# Side-chain swaps in an antibody against an HxlR-family regulator

The target was an HxlR-family transcriptional regulator from Sinomicrobium oceani, possibly a single domain of the protein. Its modelled site was largely helical, with contributions from nearby loops and strands. The binder was an antibody Fv.

Target sequence: MPFSTRETSEKTNVKPVSVLFDLLGRSRAVDILWYLSSGTRTFRKLRDHCSPVSPTTLDKRLKELIQGCLIEKIPEGYALTTQGKDILEILKPLEPWATQWASMFEKP

Starting Fv: VH: EVQLVESGGGLVQPGGSLRLSCAASGYTFDDYDINWVRQAPGKGLEWMGWIDTDFGLTIYADSVKGRFTFSLDTSKSTAYLQMNSLRAEDTAVYYCARLPFILSAGYWGQGTLVTVSS VL: DIQMTQSPSSLSASVGDRVTITCKASQNISRQLAWYQQKPGKAPKALIYSASYLSSGVPYRFSGSGSGTDFTLTISSLQPEDFATYYCQQDDGDVYTFGQGTKVEIK

Computed backbone of the complex, before any changes:
Amino acid sequence: MPFSTRETSEKTNVKPVSVLFDLLGRSRAVDILWYLSSGTRTFRKLRDHCSPVSPTTLDKRLKELIQGCLIEKIPEGYALTTQGKDILEILKPLEPWATQWASMFEKP
Amino acid sequence: EVQLVESGGGLVQPGGSLRLSCAASGYTFDDYDINWVRQAPGKGLEWMGWIDTDFGLTIYADSVKGRFTFSLDTSKSTAYLQMNSLRAEDTAVYYCARLPFILSAGYWGQGTLVTVSS
Amino acid sequence: DIQMTQSPSSLSASVGDRVTITCKASQNISRQLAWYQQKPGKAPKALIYSASYLSSGVPYRFSGSGSGTDFTLTISSLQPEDFATYYCQQDDGDVYTFGQGTKVEIK
Repeated sequence: MPFSTRETSEKTNVKPVSVLFDLLGRSRAVDILWYLSSGTRTFRKLRDHCSPVSPTTLDKRLKELIQGCLIEKIPEGYALTTQGKDILEILKPLEPWATQWASMFEKP
Repeated sequence: EVQLVESGGGLVQPGGSLRLSCAASGYTFDDYDINWVRQAPGKGLEWMGWIDTDFGLTIYADSVKGRFTFSLDTSKSTAYLQMNSLRAEDTAVYYCARLPFILSAGYWGQGTLVTVSS
Repeated sequence: DIQMTQSPSSLSASVGDRVTITCKASQNISRQLAWYQQKPGKAPKALIYSASYLSSGVPYRFSGSGSGTDFTLTISSLQPEDFATYYCQQDDGDVYTFGQGTKVEIK
């Protein structure tokens, strides 16, 4: 696990929040987490939601999120971990904030 | 401890076939792709492609597409590289690797030499 | 495919020198870049991943920096065991690409 290993925490001048931003900043990463907030999703449903995206790109994103301990594989597909649910609760206020923020770009 | 061990290299004539194995240990095999990388004598590293350990999704470099096939035996945490229609320019040390993701370092096997010679 | 160009292709340096190797990507790869060290007859050894994260057991004289298209590996004080070939590698797309390598030789 990135934060529990000596490799990620030892004198690398890398703050944990920067690691989080790297992970969440990957294409579709946050989108995948949000989609999973309403339940377990199969690879096919995730691919349809993220379209257009290649299956190999989607697979890579999912493995990155698993390595980051935010999602897990289960027999029914992919689901949020406790940490994945926690980070989504932290991100949730961004929705109304972003809606208001975006209105600033649309000038009459 | 993450370990990748290649085997199956050797001498083969042009046009021949050879199968390499990559035995993985020390981590959850299904969580990471397996990459194949080769290095011709005195040359740099050439990525050959990867195989997804969950679904068997594959991407091949153009240089090997159609001649080389990746496969898995997940019950043995092992990846295979089937090489067909071998050519002299395929002579190289072949590595399997778990290449870096955003959150993890890369790990390499020791390599296995394939010599294609007439 | 994303092309990775290293410079220089080779360099000569003395023990104690500061050595800088650069790697340029043909498109924005964010921080998805790794550095490897390879000695003759040996497998590549991971040095850096995600542009700046040191791999386990790598001495602190190695550091990586950069984001986007321009990346740097720095050896702050070259040691005898650091004479080797260094490769960068991107992992941003579906296709992974290595730089052509930089050979660091003793002066």

Heavy- and light-chain residues carry the prefixes H: and L:, target residues carry none, and numbering runs sequentially along each chain. All structures and outcomes were computed, not measured, with each mutant's effect inferred from a score for its predicted interface. Each mutant was built on the current lead, initially the starting Fv, and compared with it.

## CDR-L3 and CDR-H2 along the helix bearing Thr56 and Asp59

The first swap was L:Asp94 to Tyr. The aspartate, in CDR-L3, hydrogen-bonded to Ser54, Thr56 and Thr57, where a target loop enters a helix. The result was a predicted loss, and the swap was dropped. The mutant could not be docked with confidence, but a neutral aromatic ring was probably a poor substitute for a carboxylate among these hydroxyl groups.

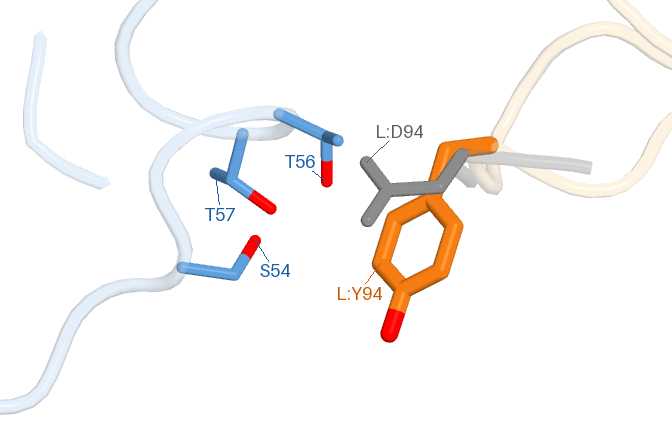
L:Asp94 to Tyr beside Ser54, Thr56 and Thr57, with the old side chain gray, the new one orange and target residues blue. Only one of the repeated predictions is pictured each time, with dashes for its possible hydrogen bonds; the text goes by what most predictions agree on, which may be fewer bonds.

Next came H:Asp52 to Thr in CDR-H2. This aspartate formed a salt bridge with Lys63 while lying against the like-charged Asp59. Predicted affinity increased, and the mutant became the current lead. Threonine stayed in contact with Asp59, and H:Asp54 picked up a salt bridge to Lys63. The swap probably relieved repulsion at little cost, since neighbouring acids could satisfy the lysine.

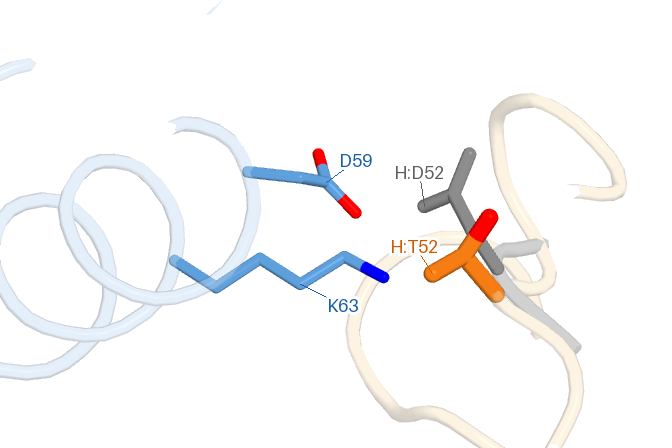
H:Asp52 to Thr, shown with Asp59 and Lys63.

In the same loop, H:Phe55, which rested against Phe43 and Asp59, was changed to Tyr. This mutant was superior by the score and took over as the current lead. The ring kept both contacts, and its hydroxyl formed a hydrogen bond to Tyr78. Adding a polar bond without sacrificing aromatic packing was the likely advantage.

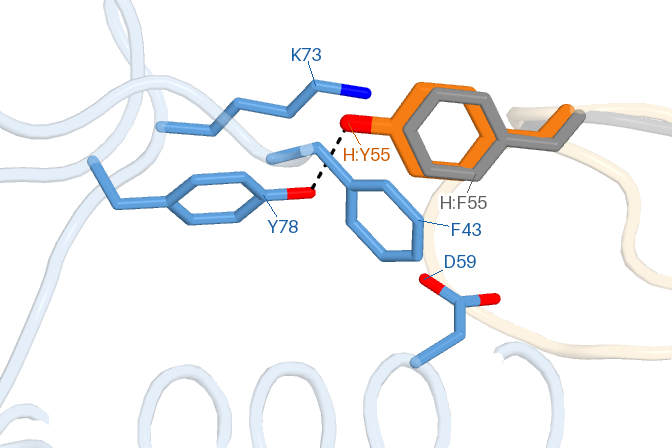
H:Phe55 to Tyr among Phe43, Asp59, Lys73 and Tyr78.

## The light chain and CDR-H3 around Asp22 and Leu23

The swap of L:Arg31 to His altered a CDR-L1 residue that formed a salt bridge with Asp22. Predicted affinity decreased, so arginine stayed. Histidine only grazed Asp22, and the hydrogen bond from H:Ser104 to Gln67 also disappeared. Being shorter and mostly uncharged, histidine was presumably unable to replace the ion pair.

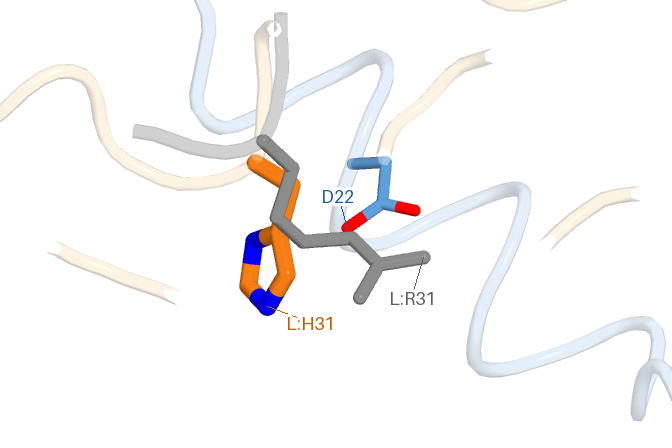
L:Arg31 to His beside Asp22.

Another mutant changed L:Ser55 to Ala, at a CDR-L2 position with no consistent target contact. The score was essentially unchanged, and the current lead stood. Alanine found no steady partner either, suggesting that the hydroxyl had contributed little to the interface.

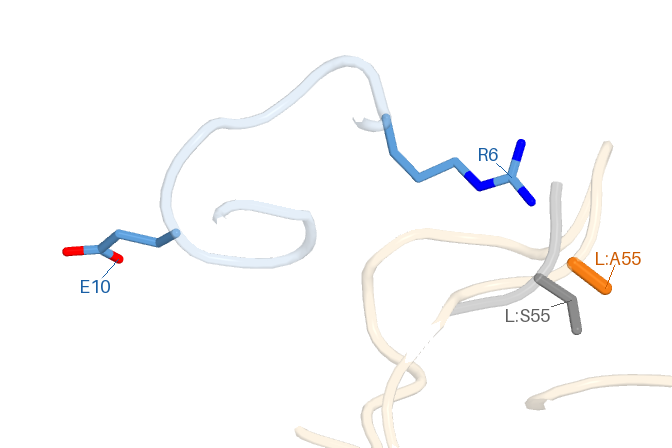
L:Ser55 to Ala, shown with Arg6 and Glu10.

In CDR-H3, H:Leu103 to Gly removed a side chain that lay against Leu23 and Gln67. The mutant proved inferior by the score and was set aside. Glycine made a main-chain hydrogen bond with the backbone of Ser4, but leucine's contacts were gone, as were those of H:Ile102 with Glu64 and H:Ser104 with Gln67. The new bond apparently could not repay the lost packing, and glycine may also have loosened the loop.

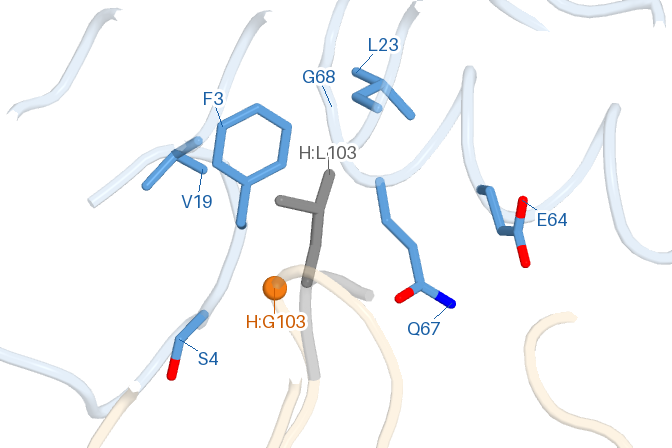
H:Leu103 to Gly, with Ser4, Val19, Leu23 and Gln67 among the target residues drawn.

## Loop contacts from Ser54 to Gln67

The swap of L:Asp94 to Asn replaced the carboxylate that bonded to Thr56 and Thr57 with an amide of nearly the same shape. A large predicted loss followed, and aspartate was retained. No reliable complex emerged. Because size had hardly changed, the result pointed to a need for negative charge, or for both oxygens as hydrogen-bond acceptors.

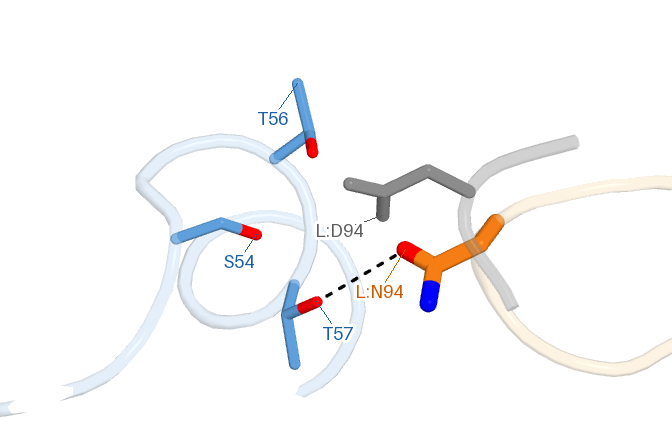
L:Asp94 to Asn near Ser54, Thr56 and Thr57.

A double mutant combined H:Tyr55 to Phe with H:Leu103 to Glu. The tyrosine touched Phe43 and Asp59 and bonded to Tyr78, while the leucine contacted Leu23 and Gln67. Predicted affinity decreased sharply, and neither swap was kept. No dependable placement was found. Earlier designs had docked with H:Phe55, which made a charge beside Leu23 the likelier culprit, although this mutant could not separate the effects.

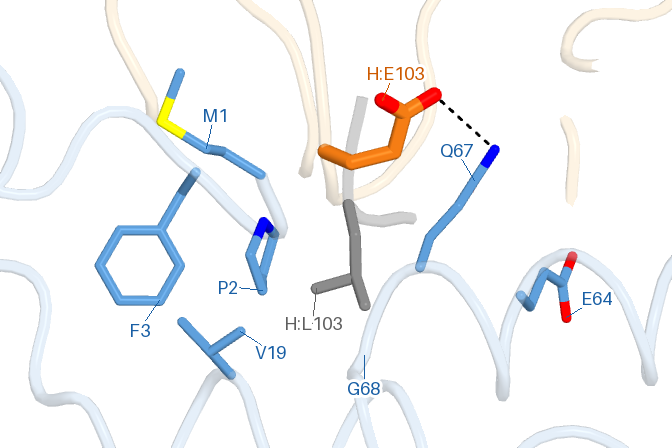
The H:Leu103 to Glu swap of the double mutant, with nearby residues including Pro2, Val19, Glu64 and Gln67.

With L:Asp94 to Ser, the acid bonded to Thr56 and Thr57 gave way to a small hydroxyl side chain. The mutant was far inferior by the score and was discarded. Its position on the target was uncertain. Serine can form hydrogen bonds, so polarity alone seemed insufficient here.

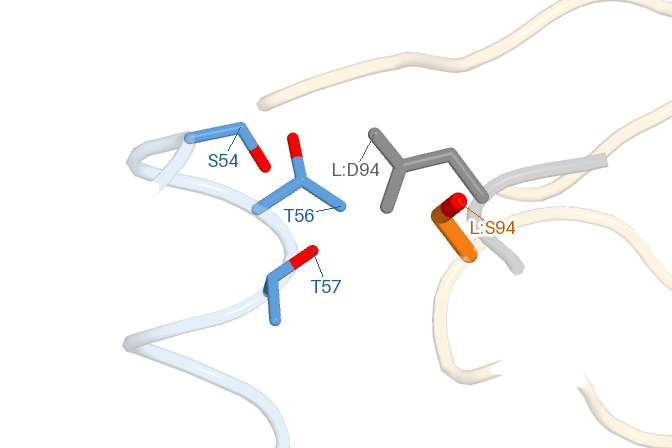
L:Asp94 to Ser, shown with Ser54, Thr56 and Thr57.

Then L:Asp94 to Glu lengthened the same threonine-binding side chain by one methylene group. This brought a predicted gain and a new current lead. Glutamate hydrogen-bonded to Ser54, Thr56 and Thr57 and also reached the backbone of Thr57. The start of a helix exposes backbone NH groups and tends to favor negative charge, which could explain why both acids outperformed the neutral residues. The extra reach probably placed the carboxylate better.

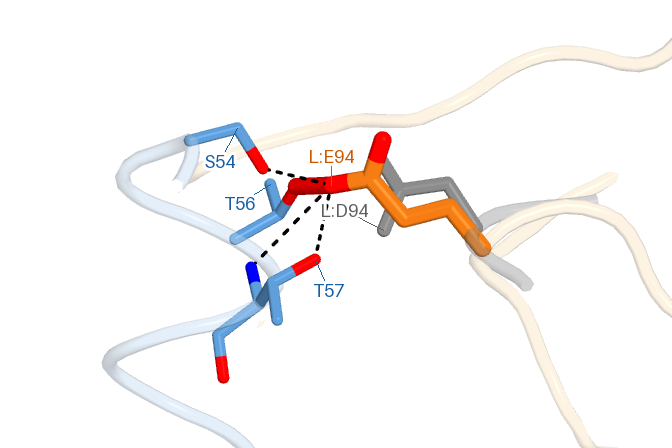
L:Asp94 to Glu next to Ser54, Thr56 and Thr57.

In CDR-H2, H:Thr53 to Ser took a methyl group from a residue that only brushed Lys63. Predicted affinity decreased, leaving threonine in place. Serine made no lasting target contact, and its neighbours rearranged: H:Thr52 and H:Tyr55 lost their packing against Asp59, H:Asp54 and H:Leu57 settled against it, and H:Thr52 bonded to Lys63. Direct contacts did not explain the loss well; the branched threonine may have supported the loop's shape.

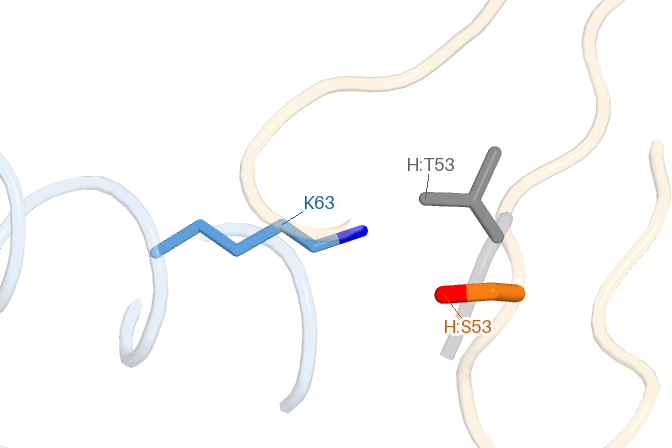
H:Thr53 to Ser near Lys63.

## CDR-H3 and its neighbours near Glu64 and Gln67

One mutant paired H:Phe101 to Val with H:Leu103 to Asp. The phenylalanine lay against Glu64 and Gln67, and the leucine in the current lead touched Val19, Leu23 and Gln67. The pair gave a large predicted loss and was not carried forward. The complex could not be modelled confidently. Either the smaller side chain or the added charge might have been responsible.

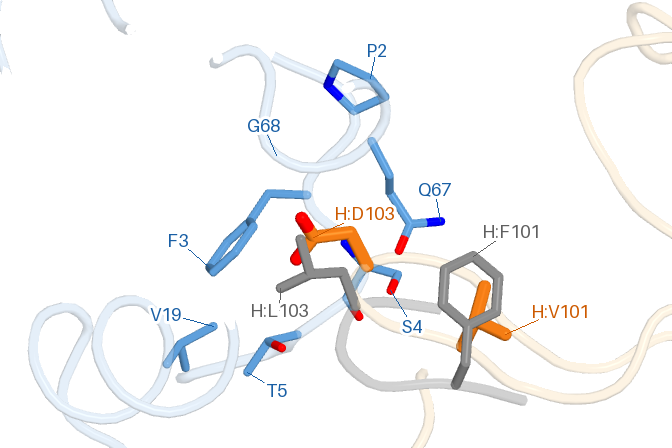
H:Leu103 to Asp and H:Phe101 to Val, laid onto the earlier design's pose, with residues including Pro2, Val19, Gln67 and Gly68.

The swap of H:Leu103 to Asp was then made alone, again replacing the side chain that met Val19, Leu23 and Gln67. Predicted affinity decreased steeply, so leucine remained. Once more there was no trustworthy pose. Aspartate was therefore sufficient for a large loss, probably because a carboxylate gives up water without compensation on a hydrophobic patch. The effect of H:Val101 remained unknown.

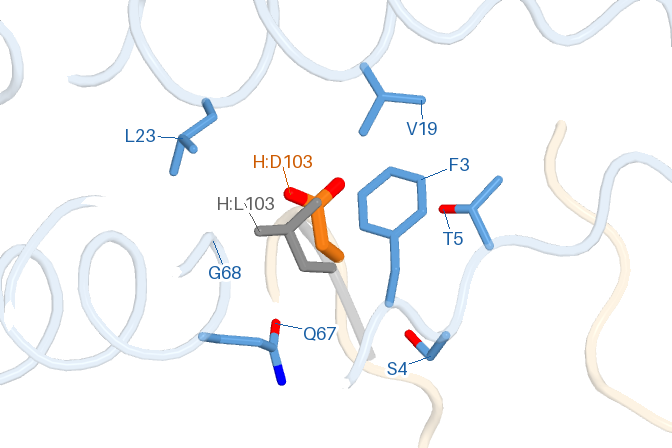
H:Leu103 to Asp, laid onto the earlier design's pose, with residues including Val19, Leu23, Gln67 and Gly68.

With H:Leu103 to Thr, those same contacts were offered a smaller, uncharged but partly polar residue. It was inferior by the score and was not adopted. Threonine touched Leu23, Gln67 and Gly68 but missed Val19, and the antibody shifted on the target. Some contacts formed elsewhere, while H:Phe101 left Gln67, H:Ile102 left Glu64 and L:Asp91 lost its backbone bond to Lys60. Taken together, the mutants at this position suggested that leucine's nonpolar bulk helped seat the loop.

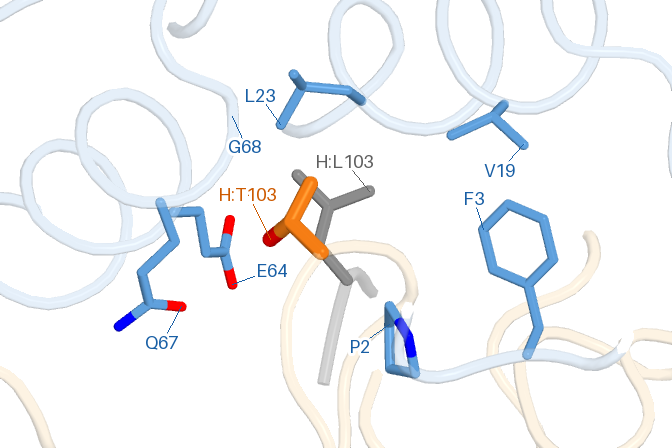
H:Leu103 to Thr, with Val19, Leu23, Gln67 and Gly68 among the residues drawn.

A further mutant joined H:Asp31 to Gly with H:Phe101 to Tyr. The aspartate, in CDR-H1, had only marginal contact with Lys63, while the phenylalanine leaned on Glu64 and Gln67. The combination was superior by the score, and both swaps entered the current lead. Glycine skimmed Lys63 and Gln67. Tyrosine kept the ring's contacts and added Lys60, although H:Leu103 lost touch with Gln67. Broader ring contact or one less acid facing this helix could have helped, but neither swap was tested alone.

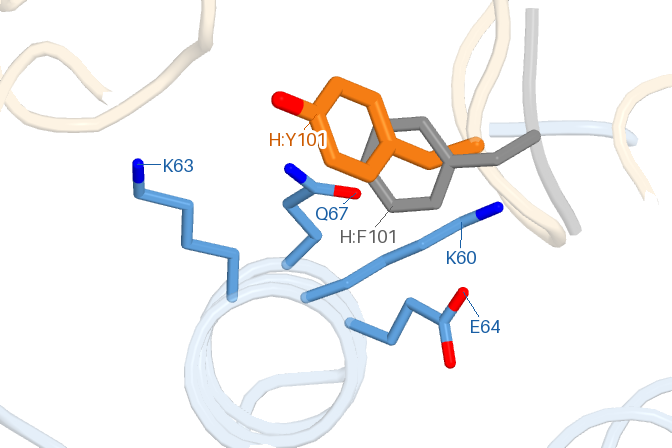
The H:Phe101 to Tyr swap of the double mutant, among Lys60, Lys63, Glu64 and Gln67.

## CDR-H1 and CDR-H2 facing Thr56 and Lys63

The swap of H:Trp50 to Tyr changed the aromatic ring resting on Thr56. Predicted affinity held about level, and the current lead kept its tryptophan. Tyrosine also covered Thr56, though H:Tyr55 lost contact with Asp59. Either ring seemed adequate for this surface.

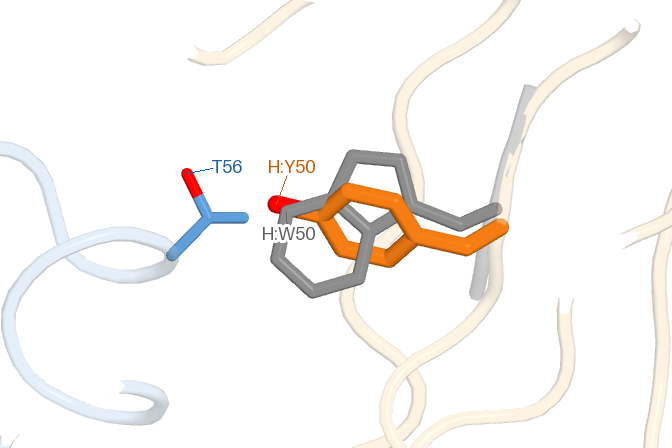
H:Trp50 to Tyr beside Thr56.

H:Asp33 to Trp was combined with H:Asp54 to Val. Both aspartates sat near Asp59 and formed salt bridges with Lys63. The outcome was a large predicted loss, and both swaps were rejected. No convincing docking was obtained. Unlike H:Asp52 to Thr, this change left Lys63 without its acidic partners, which probably outweighed any relief of repulsion. The bulk of tryptophan may also have interfered, and the individual contributions were unresolved.

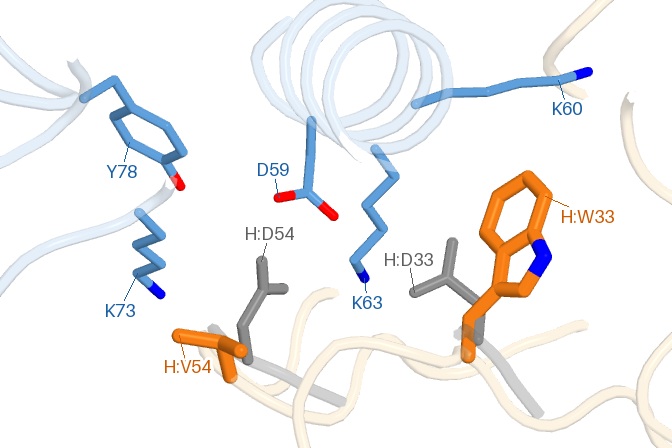
H:Asp33 to Trp and H:Asp54 to Val, laid onto the earlier design's pose, with Asp59, Lys60, Lys63, Lys73 and Tyr78.

## The resulting interface

The best design overall carried H:Asp31 to Gly, H:Asp52 to Thr, H:Phe55 to Tyr, H:Phe101 to Tyr and L:Asp94 to Glu. It was far superior to the starting Fv by the score, and its interface was predicted with confidence.

Final Fv: VH: EVQLVESGGGLVQPGGSLRLSCAASGYTFDGYDINWVRQAPGKGLEWMGWITTDYGLTIYADSVKGRFTFSLDTSKSTAYLQMNSLRAEDTAVYYCARLPYILSAGYWGQGTLVTVSS VL: DIQMTQSPSSLSASVGDRVTITCKASQNISRQLAWYQQKPGKAPKALIYSASYLSSGVPYRFSGSGSGTDFTLTISSLQPEDFATYYCQQDDGEVYTFGQGTKVEIK

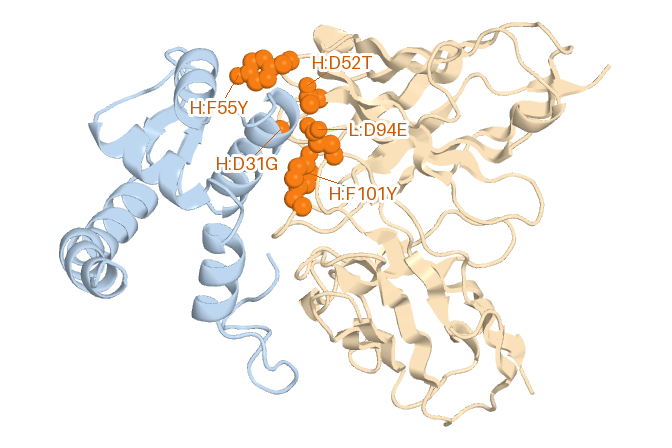
The whole final complex, with the target pale blue, the binder pale orange and side chains that differ from the start as orange spheres.

The predictions favored well-placed charges. At L:94 they called for an acid facing Ser54, Thr56 and Thr57, with glutamate preferred to aspartate and asparagine, serine and tyrosine all disfavored. Asp22 was better served by L:Arg31 than by histidine. Around Lys63, they favored keeping H:Asp33 and H:Asp54 while placing neutral threonine at H:52, against Asp59.

They also favored a sizeable nonpolar side chain at H:103 beside Leu23, where leucine surpassed every alternative tried. Tyrosine suited H:55, touching Phe43 and bonding to Tyr78. It also fitted at H:101, across Lys60, Glu64 and Gln67, though that gain was seen only alongside H:Gly31. Threonine was preferred to serine at H:53, whereas H:50 accepted either tryptophan or tyrosine and L:55 either serine or alanine.

By these predictions, the main things to avoid were neutralizing L:94, shrinking H:103 or making it acidic, and replacing both acidic partners of Lys63 with hydrophobic residues.